Fitting a nanobody to a Kurthia YopX domain protein

The starting design is a nanobody that sits against a YopX protein domain-containing protein from Kurthia, using its framework as well as its CDR loops. Every structure and outcome here is computed, and none rests on a binding measurement.

Target sequence: MGNYRTGDKVVIRKDLIIDKWYDGLVWCKWKEHLKHLDYAVIVDVYGDGIYMIENGWVISELMIHQDK

Starting nanobody: EVQLVESGGGLVQPGGSLRLSCAASGVTSSDSSMGWFRQAPGKGREFVATHGLRGGGSRTNYADSVKGRFTISRDNAGNSVYLQMNSLRAEDTAVYYCLFESYSDDVPPGQANYWGQGTQVTVSS

Modelled complex:
Amino acid sequence: MGNYRTGDKVVIRKDLIIDKWYDGLVWCKWKEHLKHLDYAVIVDVYGDGIYMIENGWVISELMIHQDK
Amino acid sequence: EVQLVESGGGLVQPGGSLRLSCAASGVTSSDSSMGWFRQAPGKGREFVATHGLRGGGSRTNYADSVKGRFTISRDNAGNSVYLQMNSLRAEDTAVYYCLFESYSDDVPPGQANYWGQGTQVTVSS
């Protein structure tokens, strides 16, 4: 299941915890700067809530802020 | 400088099995996510499975289409990832790519993600 498409602008959750897993991916310190972006752009959609954003990072839908 | 060597692809009949391997070299720590993605002719690259390893803990994730048939695993050193593919179907035919994402504190941020060159899996009668 995946809610996003190539070109979508998404906001990274601010409450992600360093070294915690989200869909088998670790939120590591190298990704912390993503929390401070106004948005990240989806550049590839891999299905099952797995995406690539600009600058090559692979993320899970669980890392994306859901409105309300 | 991380280098990925993939192997284990081939031709197999429906219902058969294959085991893919991906070895990462040039790494200084096993803390990483390694995973498998695949691309069939004329289609986009799709997620298959990931294995995250950090601080002695691990987690796996699978695409719905492969759950129950594929198993991802990691060697004890954490530098190699394997995909055991059972009950193969024609729909599994694709080039399978290994992805490596480093969680190591020693890897510069701009060099954290690497893709392999791919290994062909063909499921055909």
């Amino acid at each position: 299941m995946g809610n996003y498409r190539t070109g979508d602008k998404v906001v990274i959750r601010k409450d992600l915890i360093i070294d915690k897993w989200y869909d088998g991916l670790v939120w590591c310190k190298w990704k912390e700067h993503l929390k401070h972006l106004d948005y990240a752009v989806i550049v590839d959609v891999y299905g099952d809530g797995i995406y690539m954003i600009e600058n090559g990072w692979v993320i899970s839908e669980l890392m994306i802020h859901q409105d309300k | 400088e991380v280098q990925l060597v993939e192997s284990g692809g081939g031709l197999v009949q429906p219902g058969g099995s294959l085991r893919l391997s991906c070895a990462a070299s040039g790494v200084t720590s096993s803390d990483s996510s390694m995973g498998w993605f695949r691309q069939a002719p004329g289609k986009g690259r799709e997620f298959v499975a990931t294995h995250g390893l950090r601080g002695g803990g691990s987690r796996t994730n699978y695409a719905d289409s492969v759950k129950g048939r594929f198993t991802i695993s990691r060697d004890n050193a954490g530098n190699s990832v394997y995909l055991q593919m059972n009950s193969l179907r024609a729909e599994d035919t694709a080039v399978y790519y290994c992805l490596f994402e480093s969680y190591s504190d020693d890897v510069p941020p701009g060099q954290a993600n690497y893709w392999g060159q791919g290994t062909q899996v063909t499921v055909s009668s």

Residues are numbered sequentially along each chain, with no antibody scheme. The binder's framework residues Phe37, Arg45, Phe47 and Trp115 gather around target Tyr46. CDR2 lies against target Asp19 and Trp21, while CDR3 runs past target Val26, the helical stretch from Lys29 to Lys31, and Trp57. Each mutant changes the binder and is compared with the running best, initially this design.

Problem: In CDR3, Tyr103 hydrogen-bonds to the backbone of target Val26 and packs against Val26 and Cys28, while Ser104's backbone bonds to target Trp30. Could Tyr103→Asn with Ser104→Trp weaken the interaction?

Solution: Unlikely; it is predicted to strengthen it, and both changes are carried forward. Asn103 still meets target Val26, Trp104 only grazes target Trp30, and binder Ala112 now packs against Trp30. That new packing may help, but neither change can be credited alone.

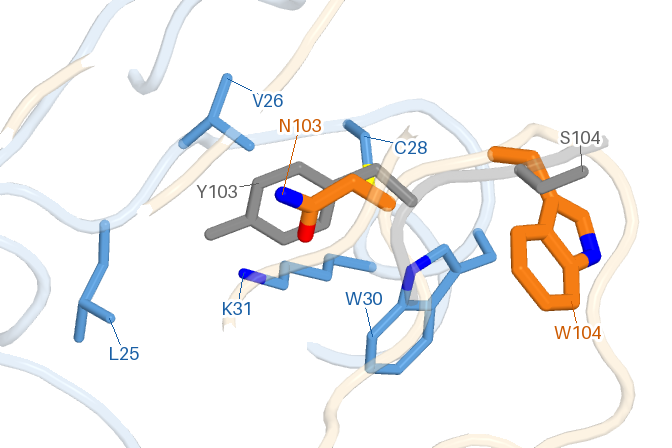
Tyr103→Asn and Ser104→Trp near target Val26, Cys28 and Trp30, with old side chains gray, new ones orange and target residues blue. Only one of the repeated predictions is pictured each time, with dashes for its possible hydrogen bonds; some don't hold up in repeat predictions, and the text doesn't count them.

Problem: CDR2's Arg54 forms a salt bridge with target Asp19 and rests on Trp21 and Val26. In CDR3, Val107 grazes target Trp30, and Ala112 packs against Trp30 and Trp57. Would Arg54→Trp, Val107→Thr and Ala112→Thr be worth keeping?

Solution: No, predicted binding declines sharply. No reliable pose emerges, so the cause cannot be traced to any one change.

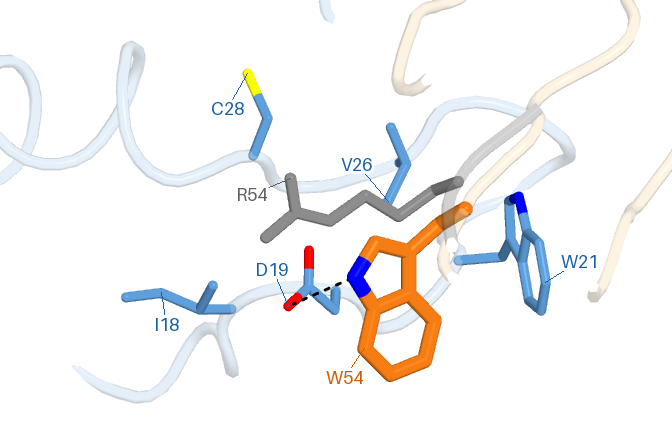
Arg54→Trp beside target Asp19, Trp21 and Val26.

Problem: CDR2's Gly52 lightly touches target Trp21 and Gly24, near Arg54 and its salt bridge. Do Gly52→His and Arg54→Val bring stronger binding?

Solution: No, modelled binding weakens greatly, and the nanobody finds no convincing placement. Crowding at 52 or the missing salt bridge could be responsible.

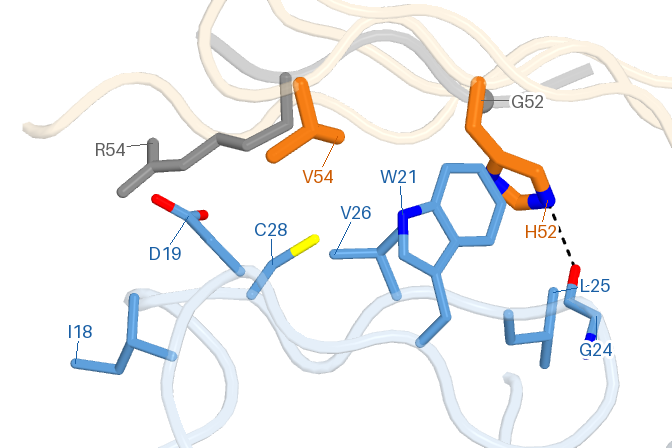
Gly52→His and Arg54→Val near target Asp19, Trp21 and Gly24.

Problem: CDR3's Glu101 pairs with target Lys31 and packs against Trp30. Is Glu101→Trp, together with Gly52→Ile beside target Trp21 and Gly24, an upgrade or a downgrade?

Solution: A large predicted downgrade, with no dependable pose. The mutant removes a charge pair and adds bulk at both sites, and either might matter.

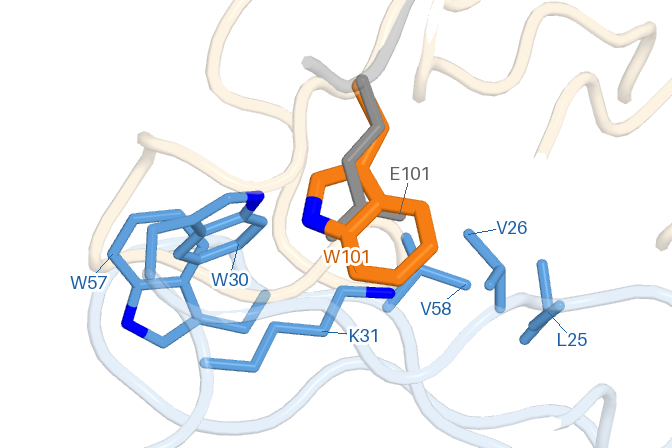
Glu101→Trp, laid onto the earlier design's pose, near target Trp30, Lys31 and Trp57.

Problem: CDR2's Arg59 lies against target Trp21. Is it fair to say that Arg59→Trp outperforms the running best?

Solution: No, it is predicted to underperform, and its placement is uncertain. Arginine's flexible chain and flat, charged tip may suit the target's ring better than another rigid ring does.

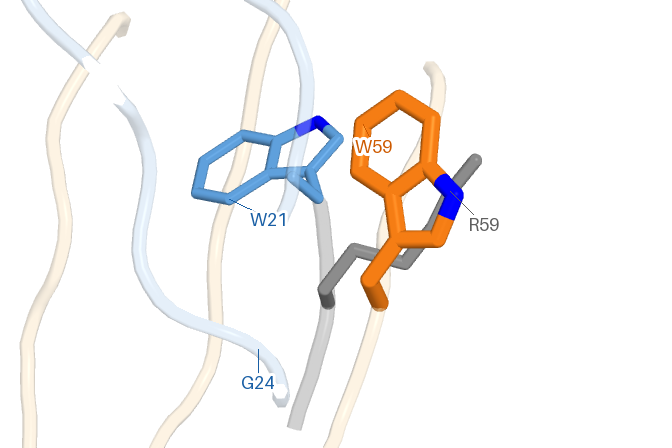
Arg59→Trp beside target Trp21 and Gly24.

Problem: CDR3's Asp106 only brushes target Trp30. Could Asp106→Ser weaken the interaction?

Solution: Yes, the prediction is weaker binding. Ser106 makes no consistent contact with the target, but losing so light a touch hardly explains the result.

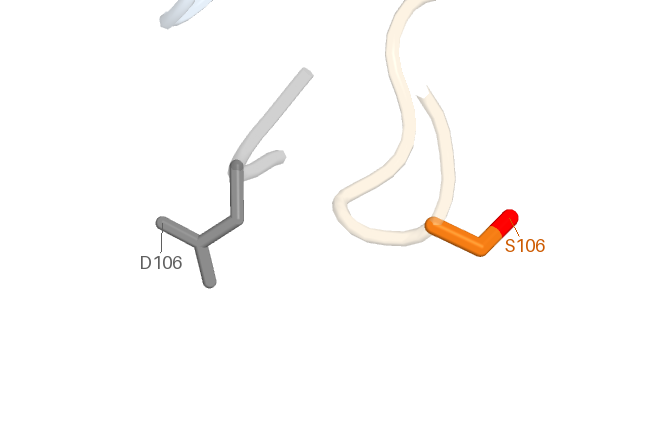
Asp106→Ser, with the earlier binder laid onto the mutant's pose and no target residue close enough to draw.

Problem: Ala112 packs against target Trp30 and Trp57. Would Ala112→Asn be worth keeping?

Solution: Yes, computed binding improves, and this becomes the running best. Asn112 keeps that packing and hydrogen-bonds to the backbone of target Gly56, while binder Glu101 gains a bond to the backbone of target Val58. A small amide probably suits a spot where exposed backbone borders aromatic rings.

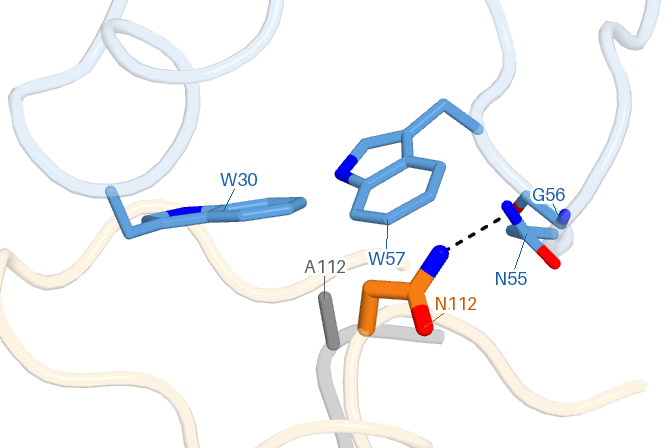
Ala112→Asn among target Trp30, Asn55, Gly56 and Trp57.

Problem: CDR2's Gly57 grazes target Trp21. In CDR3, Asn103 packs against target Val26 and Cys28, and Asn113 bonds to the backbone of target Gly56. Do Gly57→Ala, Asn103→Ser and Asn113→Ile bring stronger binding?

Solution: No, predicted binding is much weaker. Ala57 packs on target Trp21, Ser103 keeps only Cys28, and Ile113 trades its hydrogen bond for contact with Trp57. Binder residues 101, 102 and 112 also lose hydrogen bonds, which may outweigh new ones from binder Ser33 and Thr50.

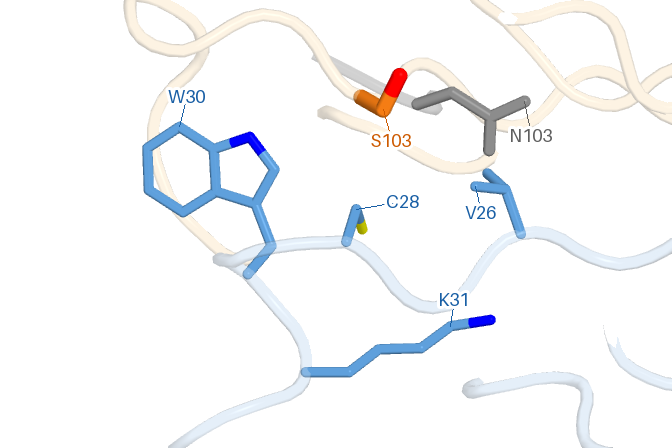
Asn103→Ser near target Val26 and Cys28.

Problem: Gly52 still sits lightly against target Trp21 and Gly24. Is Gly52→Ile by itself an upgrade or a downgrade?

Solution: A steep downgrade in the prediction, without a trustworthy pose. There seems to be no room for this side chain, which could also account for the earlier result with Glu101→Trp.

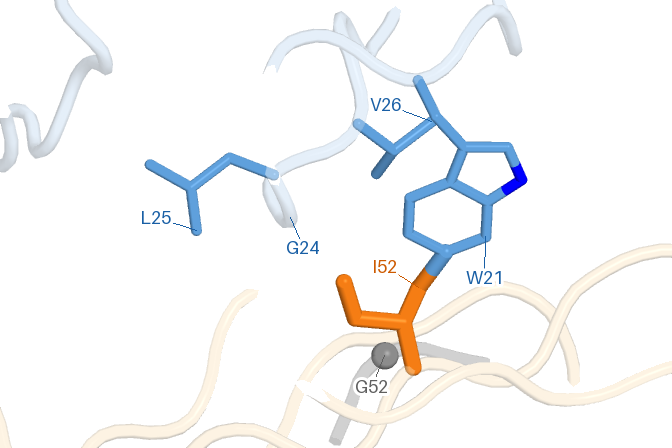
Gly52→Ile beside target Trp21, Gly24 and Leu25.

Problem: Arg54 bridges to target Asp19 and packs against Trp21 and Val26. Does Arg54→Val alone outperform the running best?

Solution: Yes, it is predicted to, and it is carried forward. Val54 packs against the same residues without the salt bridge. Binder Ser33 and Thr50 gain bonds to the backbones of target Val26 and Asp23, although some CDR3 contacts fade. Compact valine may let this side settle closer, and His52 now looks the likelier trouble in the earlier pairing.

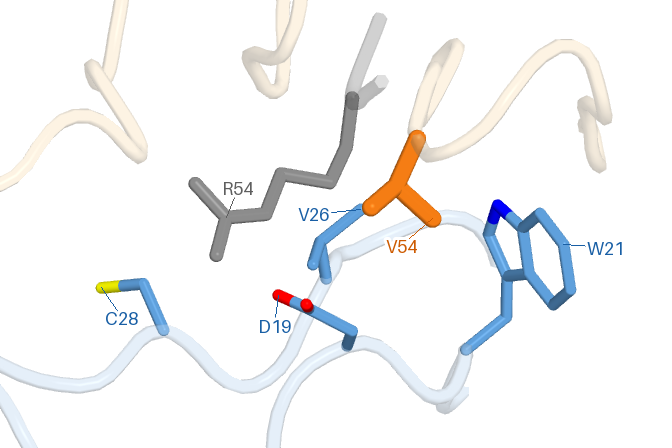
Arg54→Val against target Asp19, Trp21 and Val26.

Problem: CDR2's Ser58 makes only glancing contact with target Trp21. Could Ser58→Tyr weaken the interaction?

Solution: Yes, modelled binding falls a long way. Tyr58 touches target Trp21 just as lightly, so the contacts offer no explanation.

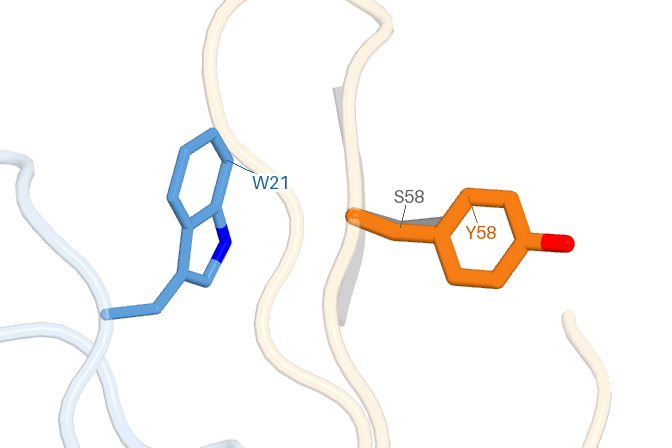
Ser58→Tyr near target Trp21.

Problem: CDR1's Ser33 packs against target Leu25 and bonds to the backbone of Val26. Ser58 and Trp104 skim target Trp21 and Trp30, respectively. Would Ser33→Asp, Ser58→Tyr and Trp104→Asp be worth keeping?

Solution: Yes, predicted binding improves, and all three enter the running best. Asp33 keeps serine's contacts and adds packing on target Val26, Asp104's backbone bonds to target Trp30, and binder Glu101 regains its bond to target Val58. Tyr58 stays peripheral and fared badly alone, so the aspartates probably supply the gain, perhaps helped by the positive charge of target Lys29 and Lys31.

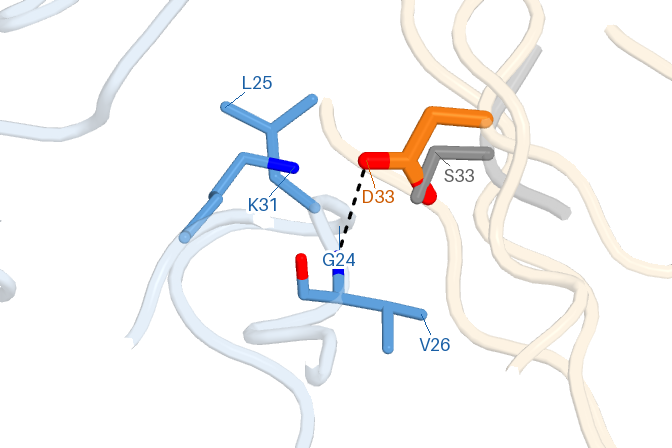
Ser33→Asp near target Leu25, Val26 and Lys31.

Problem: Tyr58 hardly reaches target Trp21. Does Tyr58→Phe bring stronger binding?

Solution: No; computed binding roughly matches the running best, which keeps tyrosine. Phe58 is equally peripheral, suggesting that the hydroxyl contributes little.

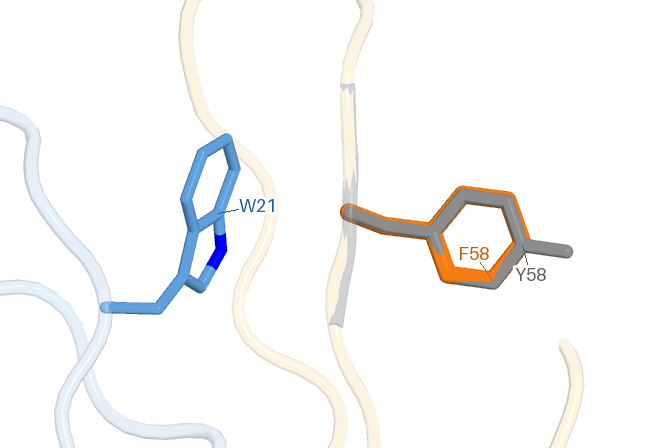
Tyr58→Phe near target Trp21.

Problem: Val54 packs against target Asp19, Trp21 and Val26, and CDR3's Pro109 rests on target Trp30. Is Val54→Gly with Pro109→Leu an upgrade or a downgrade?

Solution: A major predicted downgrade. Gly54 only skims target Trp21 and Val26, and Leu109 meets target His33 instead of Trp30. Thinner packing at both tryptophans is a plausible cause, which a new salt bridge from binder Asp33 to target Lys31 does not offset.

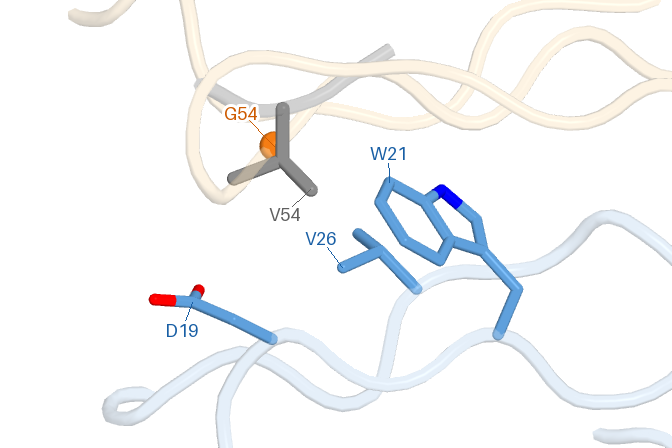
Val54→Gly near target Asp19, Trp21 and Val26.

Problem: Gly52's backbone now hydrogen-bonds to target Trp21 and to the backbone of Gly24. Does Gly52→Ala outperform the running best?

Solution: No, it is predicted to underperform badly, with no settled pose. As with histidine and isoleucine, the likely reason is that this close approach needs glycine's small size or backbone freedom.

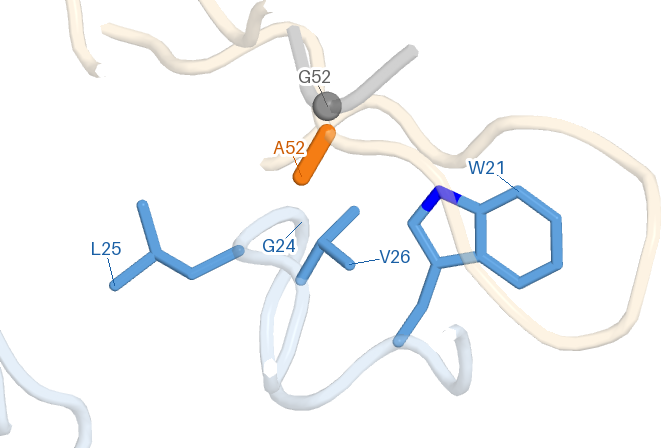
Gly52→Ala, laid onto the earlier design's pose, beside target Trp21 and Gly24.

Problem: Asn103 packs against target Val26 and Cys28. Asn112 now bonds to the backbone of target Asn55 and packs against Gly56 and Trp57. Could Asn103→Phe with Asn112→Tyr weaken the interaction?

Solution: Yes, greatly, in the prediction. The nanobody adopts a different pose, with Phe103 on target Leu25, Tyr46, Ile50 and Val58, and Tyr112 on target Trp21 and Val26. One or both rings may fit the previous arrangement poorly.

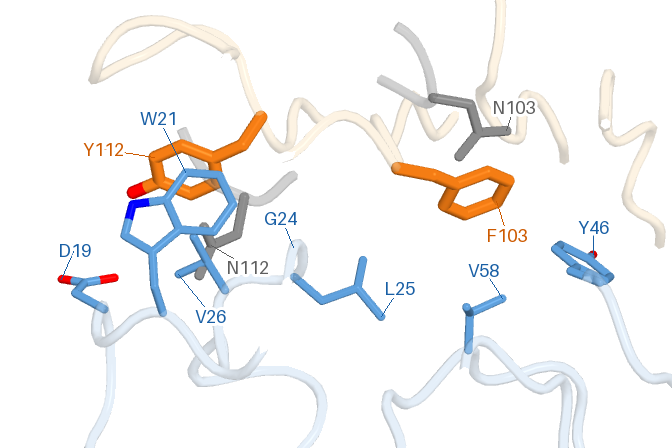
Asn103→Phe and Asn112→Tyr near target Trp21, Val26 and Tyr46, with the earlier binder laid onto the mutant's pose.

Problem: CDR2's Thr50 bonds to the backbone of target Asp23 and packs against Leu25. Would Thr50→Asn be worth keeping?

Solution: No, expected binding declines steeply, and no reliable pose is found. Threonine offers a hydroxyl and a methyl on a short branch, a pairing that asparagine probably cannot mimic.

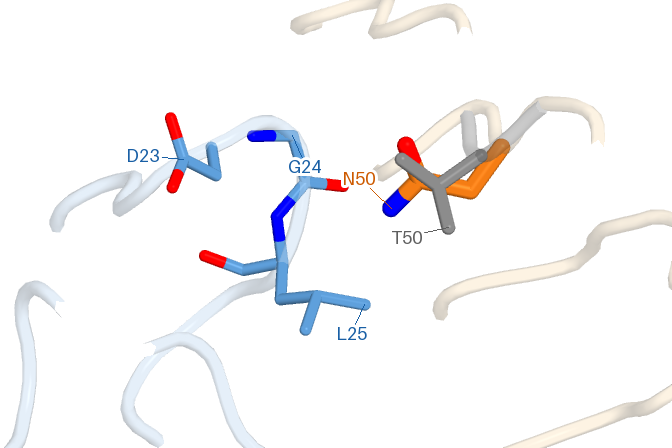
Thr50→Asn, laid onto the earlier design's pose, near target Asp23, Gly24 and Leu25.

Problem: Asn103 lies against target Val26 and Cys28. Does Asn103→Tyr, restoring the starting residue, bring stronger binding?

Solution: No, predicted binding weakens markedly. Tyr103 holds no lasting target contact, and binder Glu101 and Asp104 lose their packing on target Val58 and bond to Trp30, respectively. Tyrosine did make contact in the starting design, so the altered interface may no longer accommodate it.

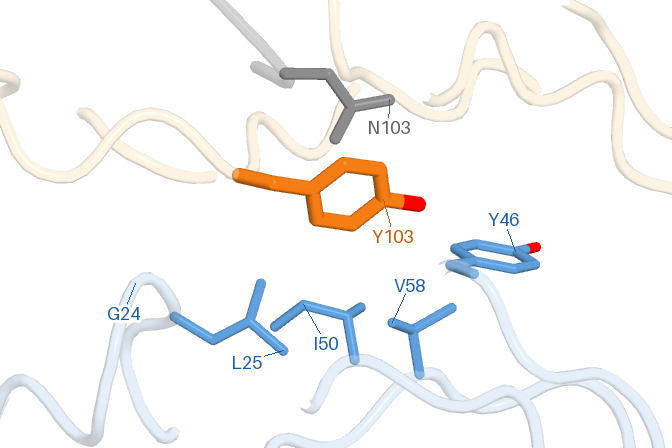
Asn103→Tyr near target Leu25, Tyr46 and Ile50, with the earlier binder laid onto the mutant's pose.

The overall best carries Ser33→Asp, Arg54→Val, Ser58→Tyr, Tyr103→Asn, Ser104→Asp and Ala112→Asn. It is predicted to bind far better than the start, with a confidently modelled interface.

Final nanobody: EVQLVESGGGLVQPGGSLRLSCAASGVTSSDSDMGWFRQAPGKGREFVATHGLVGGGYRTNYADSVKGRFTISRDNAGNSVYLQMNSLRAEDTAVYYCLFESNDDDVPPGQNNYWGQGTQVTVSS

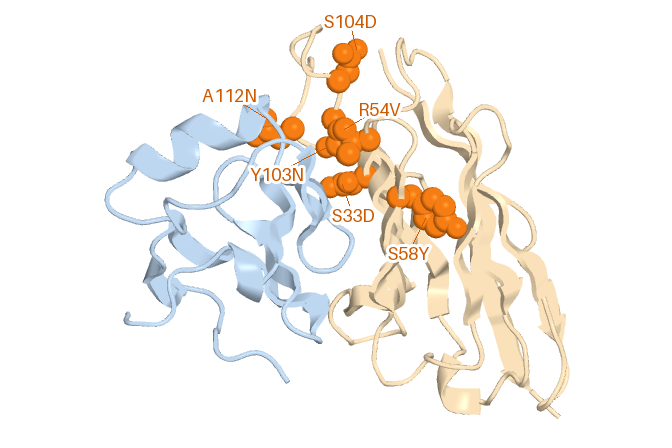
The final complex, with the target pale blue, the binder pale orange and side chains that differ from the start as orange spheres.

For this target, the predictions favor compact side chains that pack closely and reach exposed backbone. Along target Asp19 to Val26, that means glycine at binder position 52, threonine at 50, valine at 54 and arginine at 59. In CDR3, they favor asparagine at 103, asparagine at 112 beside target Asn55 to Trp57, and keeping Asp106. Aspartates at 33 and 104 are supported only as part of a combination. The best design also retains Glu101 against target Lys31, Pro109 on Trp30, Asn113 at Gly56 and the untested, largely aromatic framework patch around Tyr46.

The predictions argue against any side chain at binder position 52, rings at 59 or 103, and stripping away the packing on the target's tryptophans. Added aromatic bulk never improves predicted binding when it is the only change.